A binder for this site has to cover aromatic side chains while satisfying the polar and charged groups beside them, which are costly to bury without a partner. The target is the MI domain of MA3 domain-containing translation regulatory factor 3 from Arabidopsis thaliana, and the binder is a 76-residue minibinder.

Target sequence: DAKDKISNLLEEYESSGLVSEACKCIHELGMPFFNHEVVKKALVMGMEKKKDKMMLDLLQESFSEGLITTNQMTKGFTRVKDGLEDLALDIPNAKEKFNDYVEYGKKNGWVSSSFLTSLTE

Starting binder: NTKEKQEILRFLAEDMDVILMLMREYQAQGKSDDQIVEIVKGQIVNYMEFKRGEKFSKDLKKFLKRQLKKILKALQ

Predicted complex (target, then binder):
């Protein structure tokens, strides 16, 4: 299904390191309304595998090419935020890493400068 | 029904940037308005059926098609 295809794409990217090829794969999937899943899985993989830069580079290239829009970025970040307490059980410093990711996204225009990292806002 | 049509309208409003991006890309490729509407409709139906866990009725697909035609016309 769509989630499996996205997971396979990101696993191949993790192995290859080829950002342009991964972006081509995202585009060729032809499922642009699922791109928030790409965002969410890339952020989680970056935390889990300590490959922050690699995953942020993919998201930045995808954004700069217009493959992943701001709304899809925001949805993906929100999904990670919504599950952050559970992620923190398995990933040390997940909350700190997520805060860093949000600041990176704000700097690069992926999400609003007012994007909130807390559910209580 | 009315609840399901409202769900479609909310989806379109939330993901308008993706829809416009796709329509502009397909126009640049030289696709006709009818082709663009059918492709984007298929992409939306695929996603929403996955998210809902159930198929769109013929009526809902027709409703969605009308909305996409309006969006494409306004894009010009």
């Amino acid at each position: 299904d769509a989630k499996d295809k996205i997971s396979n794409l990101l696993e191949e990217y993790e192995s290859s390191g080829l950002v342009s090829e991964a972006c081509k794969c995202i585009h060729e999937l032809g499922m642009p309304f699922f791109n928030h899943e790409v965002v969410k899985k890339a952020l989680v993989m970056g935390m889990e595998k300590k490959k922050d830069k690699m995953m942020l580079d993919l998201l930045q290239e995808s954004f700069s090419e217009g493959l992943i829009t701001t709304n899809q970025m925001t949805k993906g970040f929100t999904r990670v935020k919504d599950g952050l307490e559970d992620l923190a059980l398995d990933i040390p410093n997940a909350k700190e890493k997520f805060n860093d990711y949000v600041e990176y996204g704000k700097k690069n225009g992926w999400v609003s400068s007012s994007f909130l990292t807390s559910l209580t806002e | 029904n009315t609840k399901e049509k409202q769900e479609i309208l909310r989806f379109l409003a939330e993901d308008m940037d993706v829809i416009l991006m796709l329509m502009r890309e397909y126009q640049a490729q030289g696709k006709s308005d009818d082709q663009i509407v059918e492709i984007v409709k298929g992409q939306i139906v695929n996603y929403m059926e996955f998210k809902r866990g159930e198929k769109f009725s013929k009526d809902l697909k027709k409703f969605l098609k009308r909305q996409l035609k309006k969006i494409l016309k306004a894009l010009q």

However plausible they look, all structures and binding effects here are computed, not measured. Each round makes swaps in the binder and compares the result with the incumbent, the best design so far.

Round 1 swaps E to T at position 14 and I to L at position 19, both in helix 1. E14 forms a salt bridge with target K75, and I19 rests against target F33. The variant's predicted affinity, set against the starting design, comes out behind. T14 keeps a backbone hydrogen bond to target N71 but loses the salt bridge, and L19 only grazes F33. Either loss could be responsible.

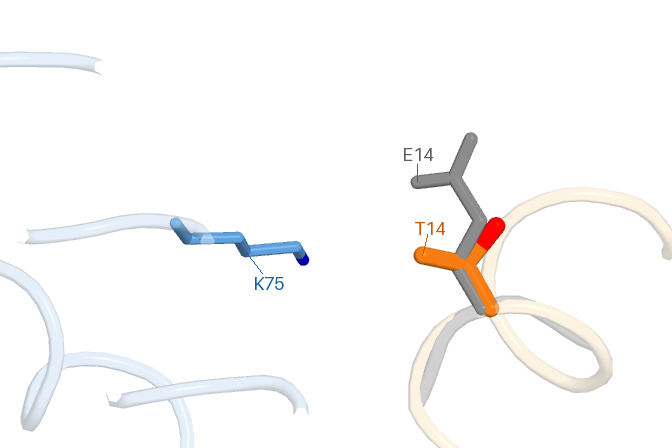
E to T at position 14 near target K75, with the old side chain gray, the new one orange and the target blue. Dashes in these pictures mark polar contacts in a single prediction; the text goes by what most predictions agree on, which may be fewer bonds.

Round 2 swaps D to Y at position 17 and I to L at position 44. D17 hydrogen-bonds to target T69 and N71, while I44, in helix 2, touches target F33. In the model, this variant seems to bind far less strongly than the incumbent. L44 still meets F33, but Y17 lies against T69 and N71 without bonding to them, and nearby hydrogen bonds vanish too. The bulky ring probably disrupts a polar network that suits a compact carboxylate.

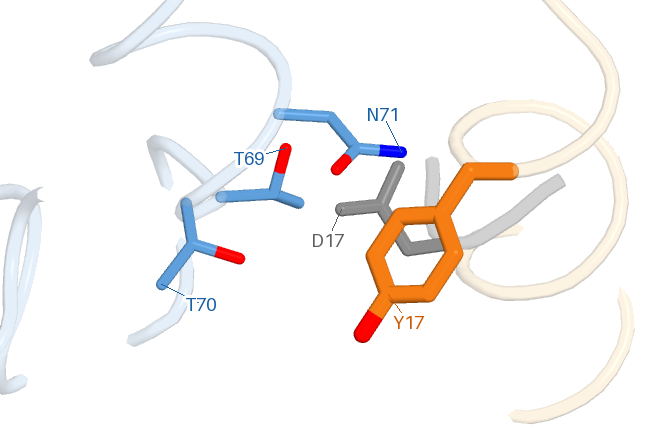
D to Y at position 17, with target T69, T70 and N71.

Round 3 swaps I to V at position 19 and I to A at position 44. Both isoleucines contact target F33. Predicted affinity stands above that of the incumbent, so both swaps are carried forward. The smaller residues still reach F33, although D17 loses its bond to the backbone of target N71. The ring may sit more comfortably with extra room, but neither swap can take the credit alone.

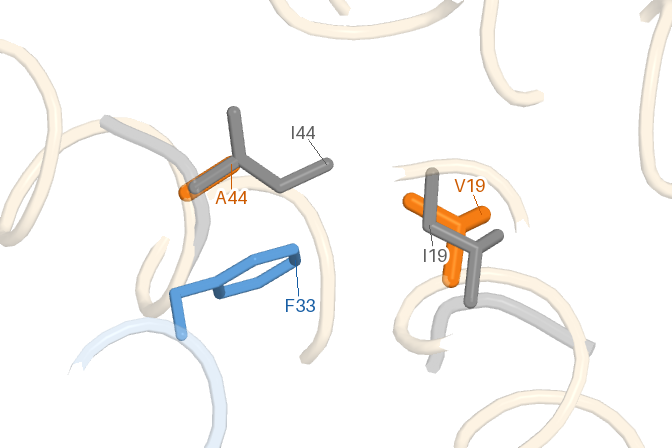
I to V at position 19 and I to A at position 44, with target F33.

Round 4 swaps K to F at position 31, Q to K at position 43 and F to H at position 50. The binder's loop residue K31 has no steady target contact, Q43 meets target F33 and bonds to the backbone of G30, and F50 touches target K3 and F34. The combination is predicted to be probably detrimental to binding, and the incumbent stays. K43 preserves the glutamine's contacts, but H50 loses K3, and hydrogen bonds to target Q72 and H36 disappear elsewhere, which may account for a decline.

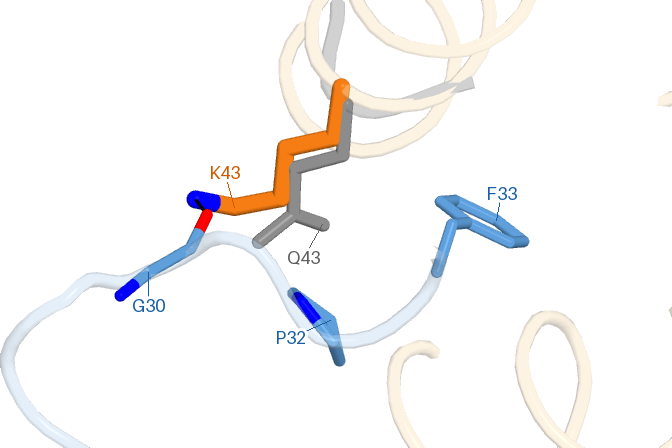
Q to K at position 43, with target G30, P32 and F33.

Round 5 swaps Q to D at position 43 and M to L at position 48, both in helix 2. Q43 bonds to the backbone of target G30, whereas M48 has no lasting contact. Computed binding goes down versus the incumbent. D43 touches target P32 and F33 but drops the G30 bond, and polar contacts rearrange elsewhere. A negative charge beside these nonpolar rings may be costly, though L48 could also act indirectly.

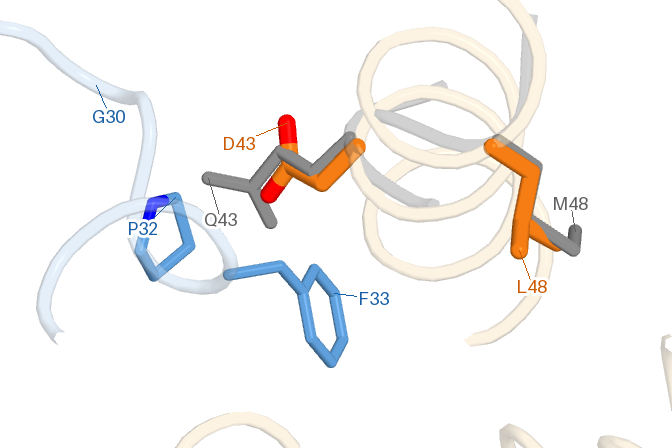
Q to D at position 43 and M to L at position 48, with target G30, P32 and F33.

Round 6 swaps E to I at position 14 and V to H at position 18. The backbone of E14 bonds to target N71, and V18 nestles against target P32, F33 and Q72. Checked in silico, the pair looks like a large downgrade. No reliable bound arrangement emerges, so there are no new contacts to read. One possibility is that histidine is too large or polar for the valine's place.

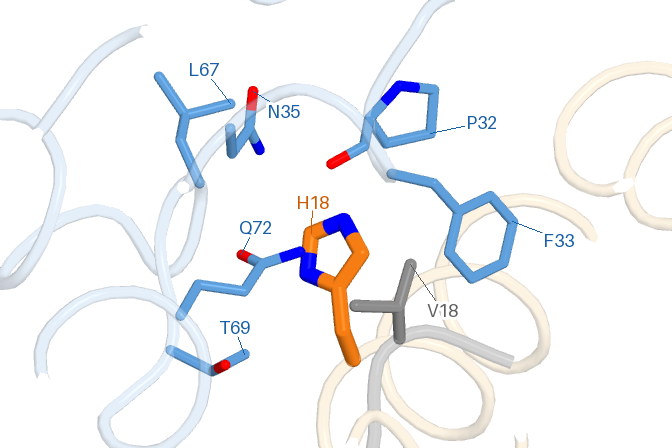
V to H at position 18, with target P32, F33, N35, L67, T69 and Q72.

Round 7 swaps D to N at position 15 and F to H at position 50. D15 touches target F33, hydrogen-bonds to Q72 and pairs with K75, while F50 lies against target K3 and F34. The variant's predicted affinity comes out ahead, and it becomes the incumbent. N15 keeps only the F33 contact, and H50 adds a hydrogen bond to target D1 while retaining K3 and F34. That bond may help, as may removing a charge beside F33. Histidine also features in round 4, so it does not guarantee a gain.

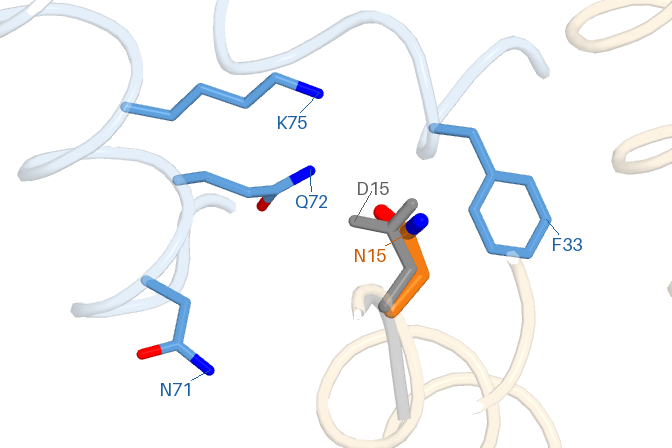
D to N at position 15, with target F33, N71, Q72 and K75.

Round 8 swaps Q to H at position 43, H to I at position 50 and F to L at position 56. Q43 now touches target P32 and F33, H50 meets target D1, K3 and F34, and the binder's loop residue F56 has no steady partner. The modelled variant seems to bind less strongly than the incumbent. H43 gains a bond to the backbone of target G30, but I50 keeps only F34. The losses at position 50 may outweigh that gain.

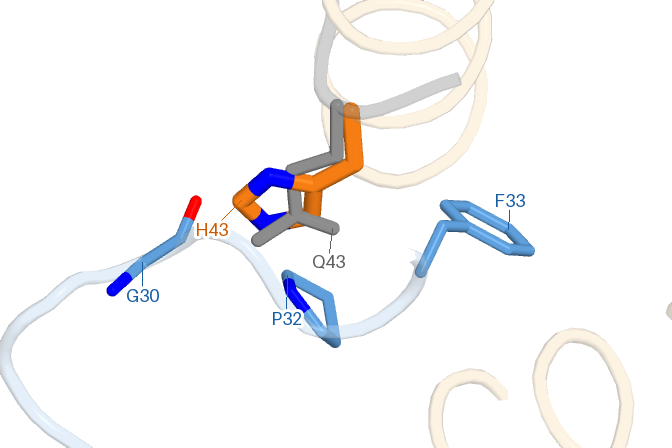
Q to H at position 43, with target G30, P32 and F33.

Round 9 swaps M to K at position 21, D to S at position 33 and K to V at position 51. M21 brushes target G66, L67 and T69, while the binder's D33 and K51, in helix 2, make no regular contact. Predicted affinity stands slightly above that of the incumbent, and all three swaps are kept. K21 settles against target T69, and the other two remain unengaged. The firmer contact might explain the small gain, but so might indirect effects.

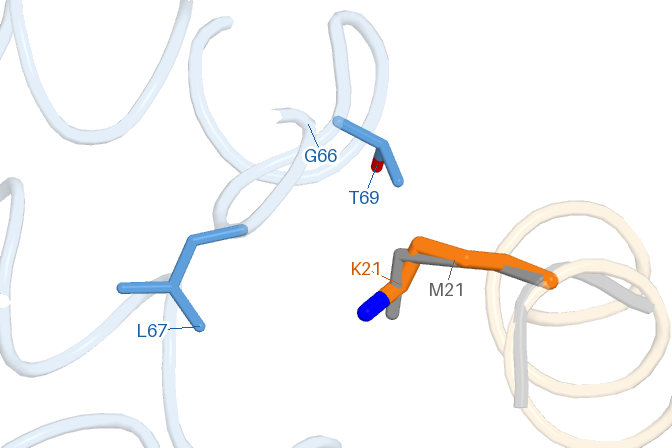
M to K at position 21, with target G66, L67 and T69.

Round 10 swaps D to S at position 17, Q to R at position 43 and A to M at position 44. D17 bonds to target T69 and N71, Q43 touches target P32 and F33, and A44 also meets F33. The set is expected to be strongly detrimental to binding relative to the incumbent. S17 hardly reaches T69, and binder V18 loses target P32 and Q72, although R43 bonds to the backbone of target G30. As in round 2, losing the aspartate's bonds is a likely cause, and M44 may also crowd F33.

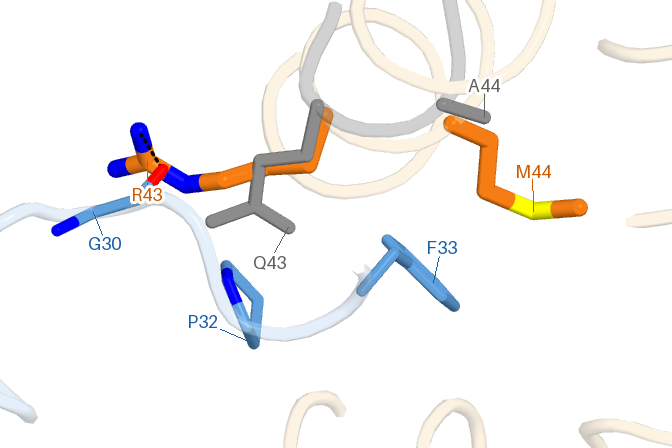
Q to R at position 43 and A to M at position 44, with target G30, P32 and F33.

Round 11 swaps V to W at position 18 and N to Y at position 46. V18 sits against target P32, F33 and Q72, while N46 skims target M31 and F34. Predicted binding falls sharply versus the incumbent. The binder cannot be placed with confidence, so contacts offer no explanation. Together with round 6, this suggests limited room at position 18, though neither round isolates it.

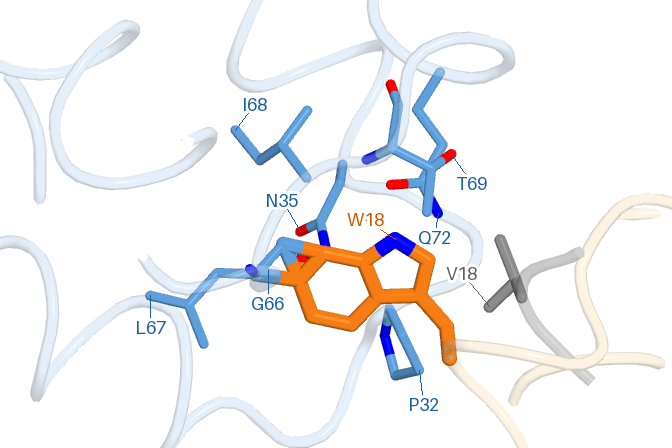
V to W at position 18, with target P32, N35, G66, L67, I68, T69 and Q72.

Round 12 swaps E to Y at position 25 and H to Y at position 50. E25 hydrogen-bonds to target H27, and in this incumbent H50 touches only target F34. Checked in silico, the pair looks like a slight downgrade. Y25 keeps the bond and adds packing against H27, while Y50 reaches target K3 as well as F34. Hydrogen bonds shift around target N71, but the contacts do not clearly explain the decline.

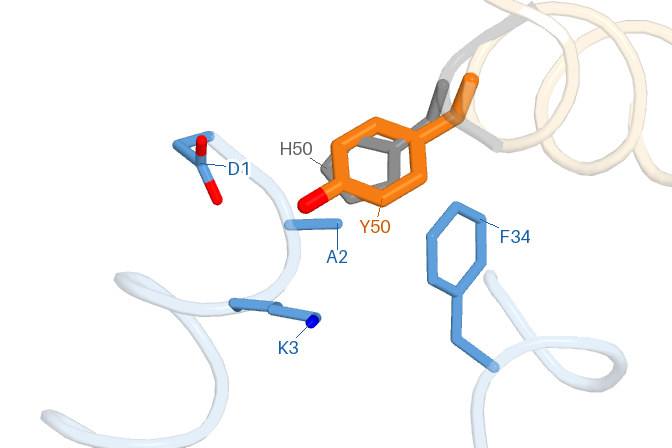
H to Y at position 50, with target D1, A2, K3 and F34.

Round 13 swaps M to Q at position 16, A to I at position 44 and F to L at position 56. Only A44 has a steady target partner, F33. The variant's computed affinity, set against the incumbent, comes out behind. I44 still touches F33, but binder V18 loses target P32 and binder K21 loses target T69. Restoring bulk at position 44 may shift helix 1, which would fit round 3, although the other swaps could contribute.

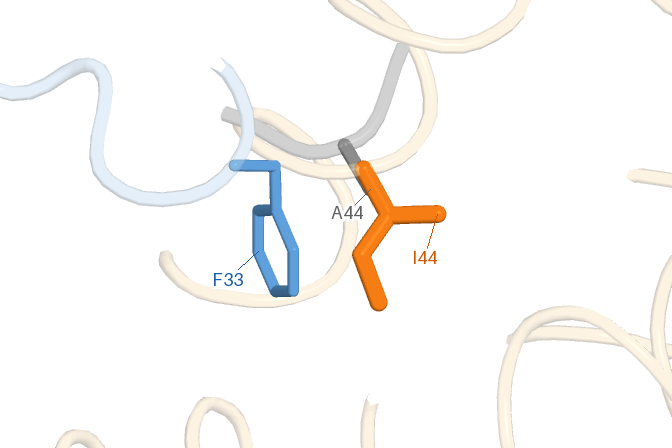
A to I at position 44, with target F33.

Round 14 swaps N to F at position 46 and Y to I at position 47. N46 lightly contacts target M31 and F34, while Y47 lies against target F33, F34 and H36 and hydrogen-bonds to H36. By prediction, the variant seems to bind far less strongly than the incumbent. It yields no dependable bound structure. Isoleucine lacks tyrosine's ring and hydroxyl, a plausible cause, but added bulk at position 46 may matter too.

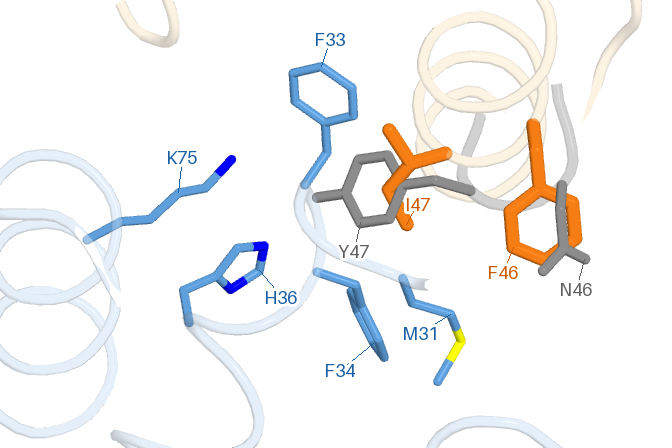
Y to I at position 47 and N to F at position 46, with target M31, F33, F34, H36 and K75.

The best design overall is the round 9 variant, which carries V19 and A44 from round 3, N15 and H50 from round 7, and its own K21, S33 and V51. It is predicted to bind far better than the start, with a confidently modelled interface.

Final binder: NTKEKQEILRFLAENMDVVLKLMREYQAQGKSSDQIVEIVKGQAVNYMEHVRGEKFSKDLKKFLKRQLKKILKALQ

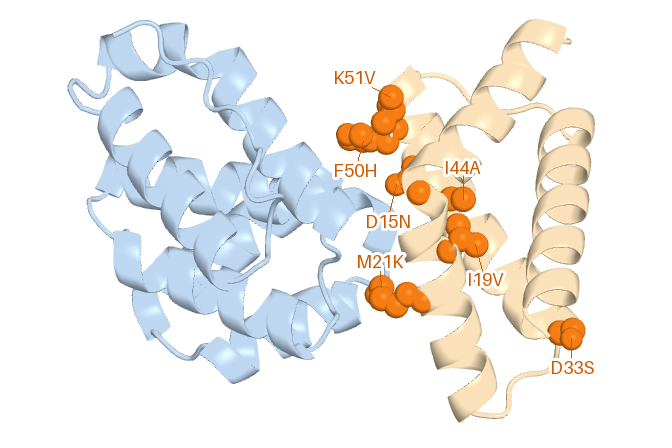
The final complex, with the target pale blue, the binder pale orange and side chains that differ from the start as orange spheres.

The predictions favor a binder that surrounds target F33, using F11, N15, V18, V19 and L22 from helix 1 and Q43, A44 and Y47 from helix 2. Within that pocket they favor small nonpolar side chains at positions 18, 19 and 44, neutral amides at 15 and 43, and a tyrosine at 47 to reach target F34 and H36. Around it, they favor aspartate at 17 for hydrogen bonds to target T69 and N71 and, more tentatively, lysine at 21 against T69, glutamate at 25 for H27 and histidine at 50 beside F34.

Because the swaps come in groups, each preference is an inference. The changes to avoid are those found in the largest predicted losses: replacing D17, enlarging V18, or giving up Y47 while placing an aromatic ring at position 46. At this site, the predictions tend to favor a compact fit with well-placed hydrogen bonds over added bulk.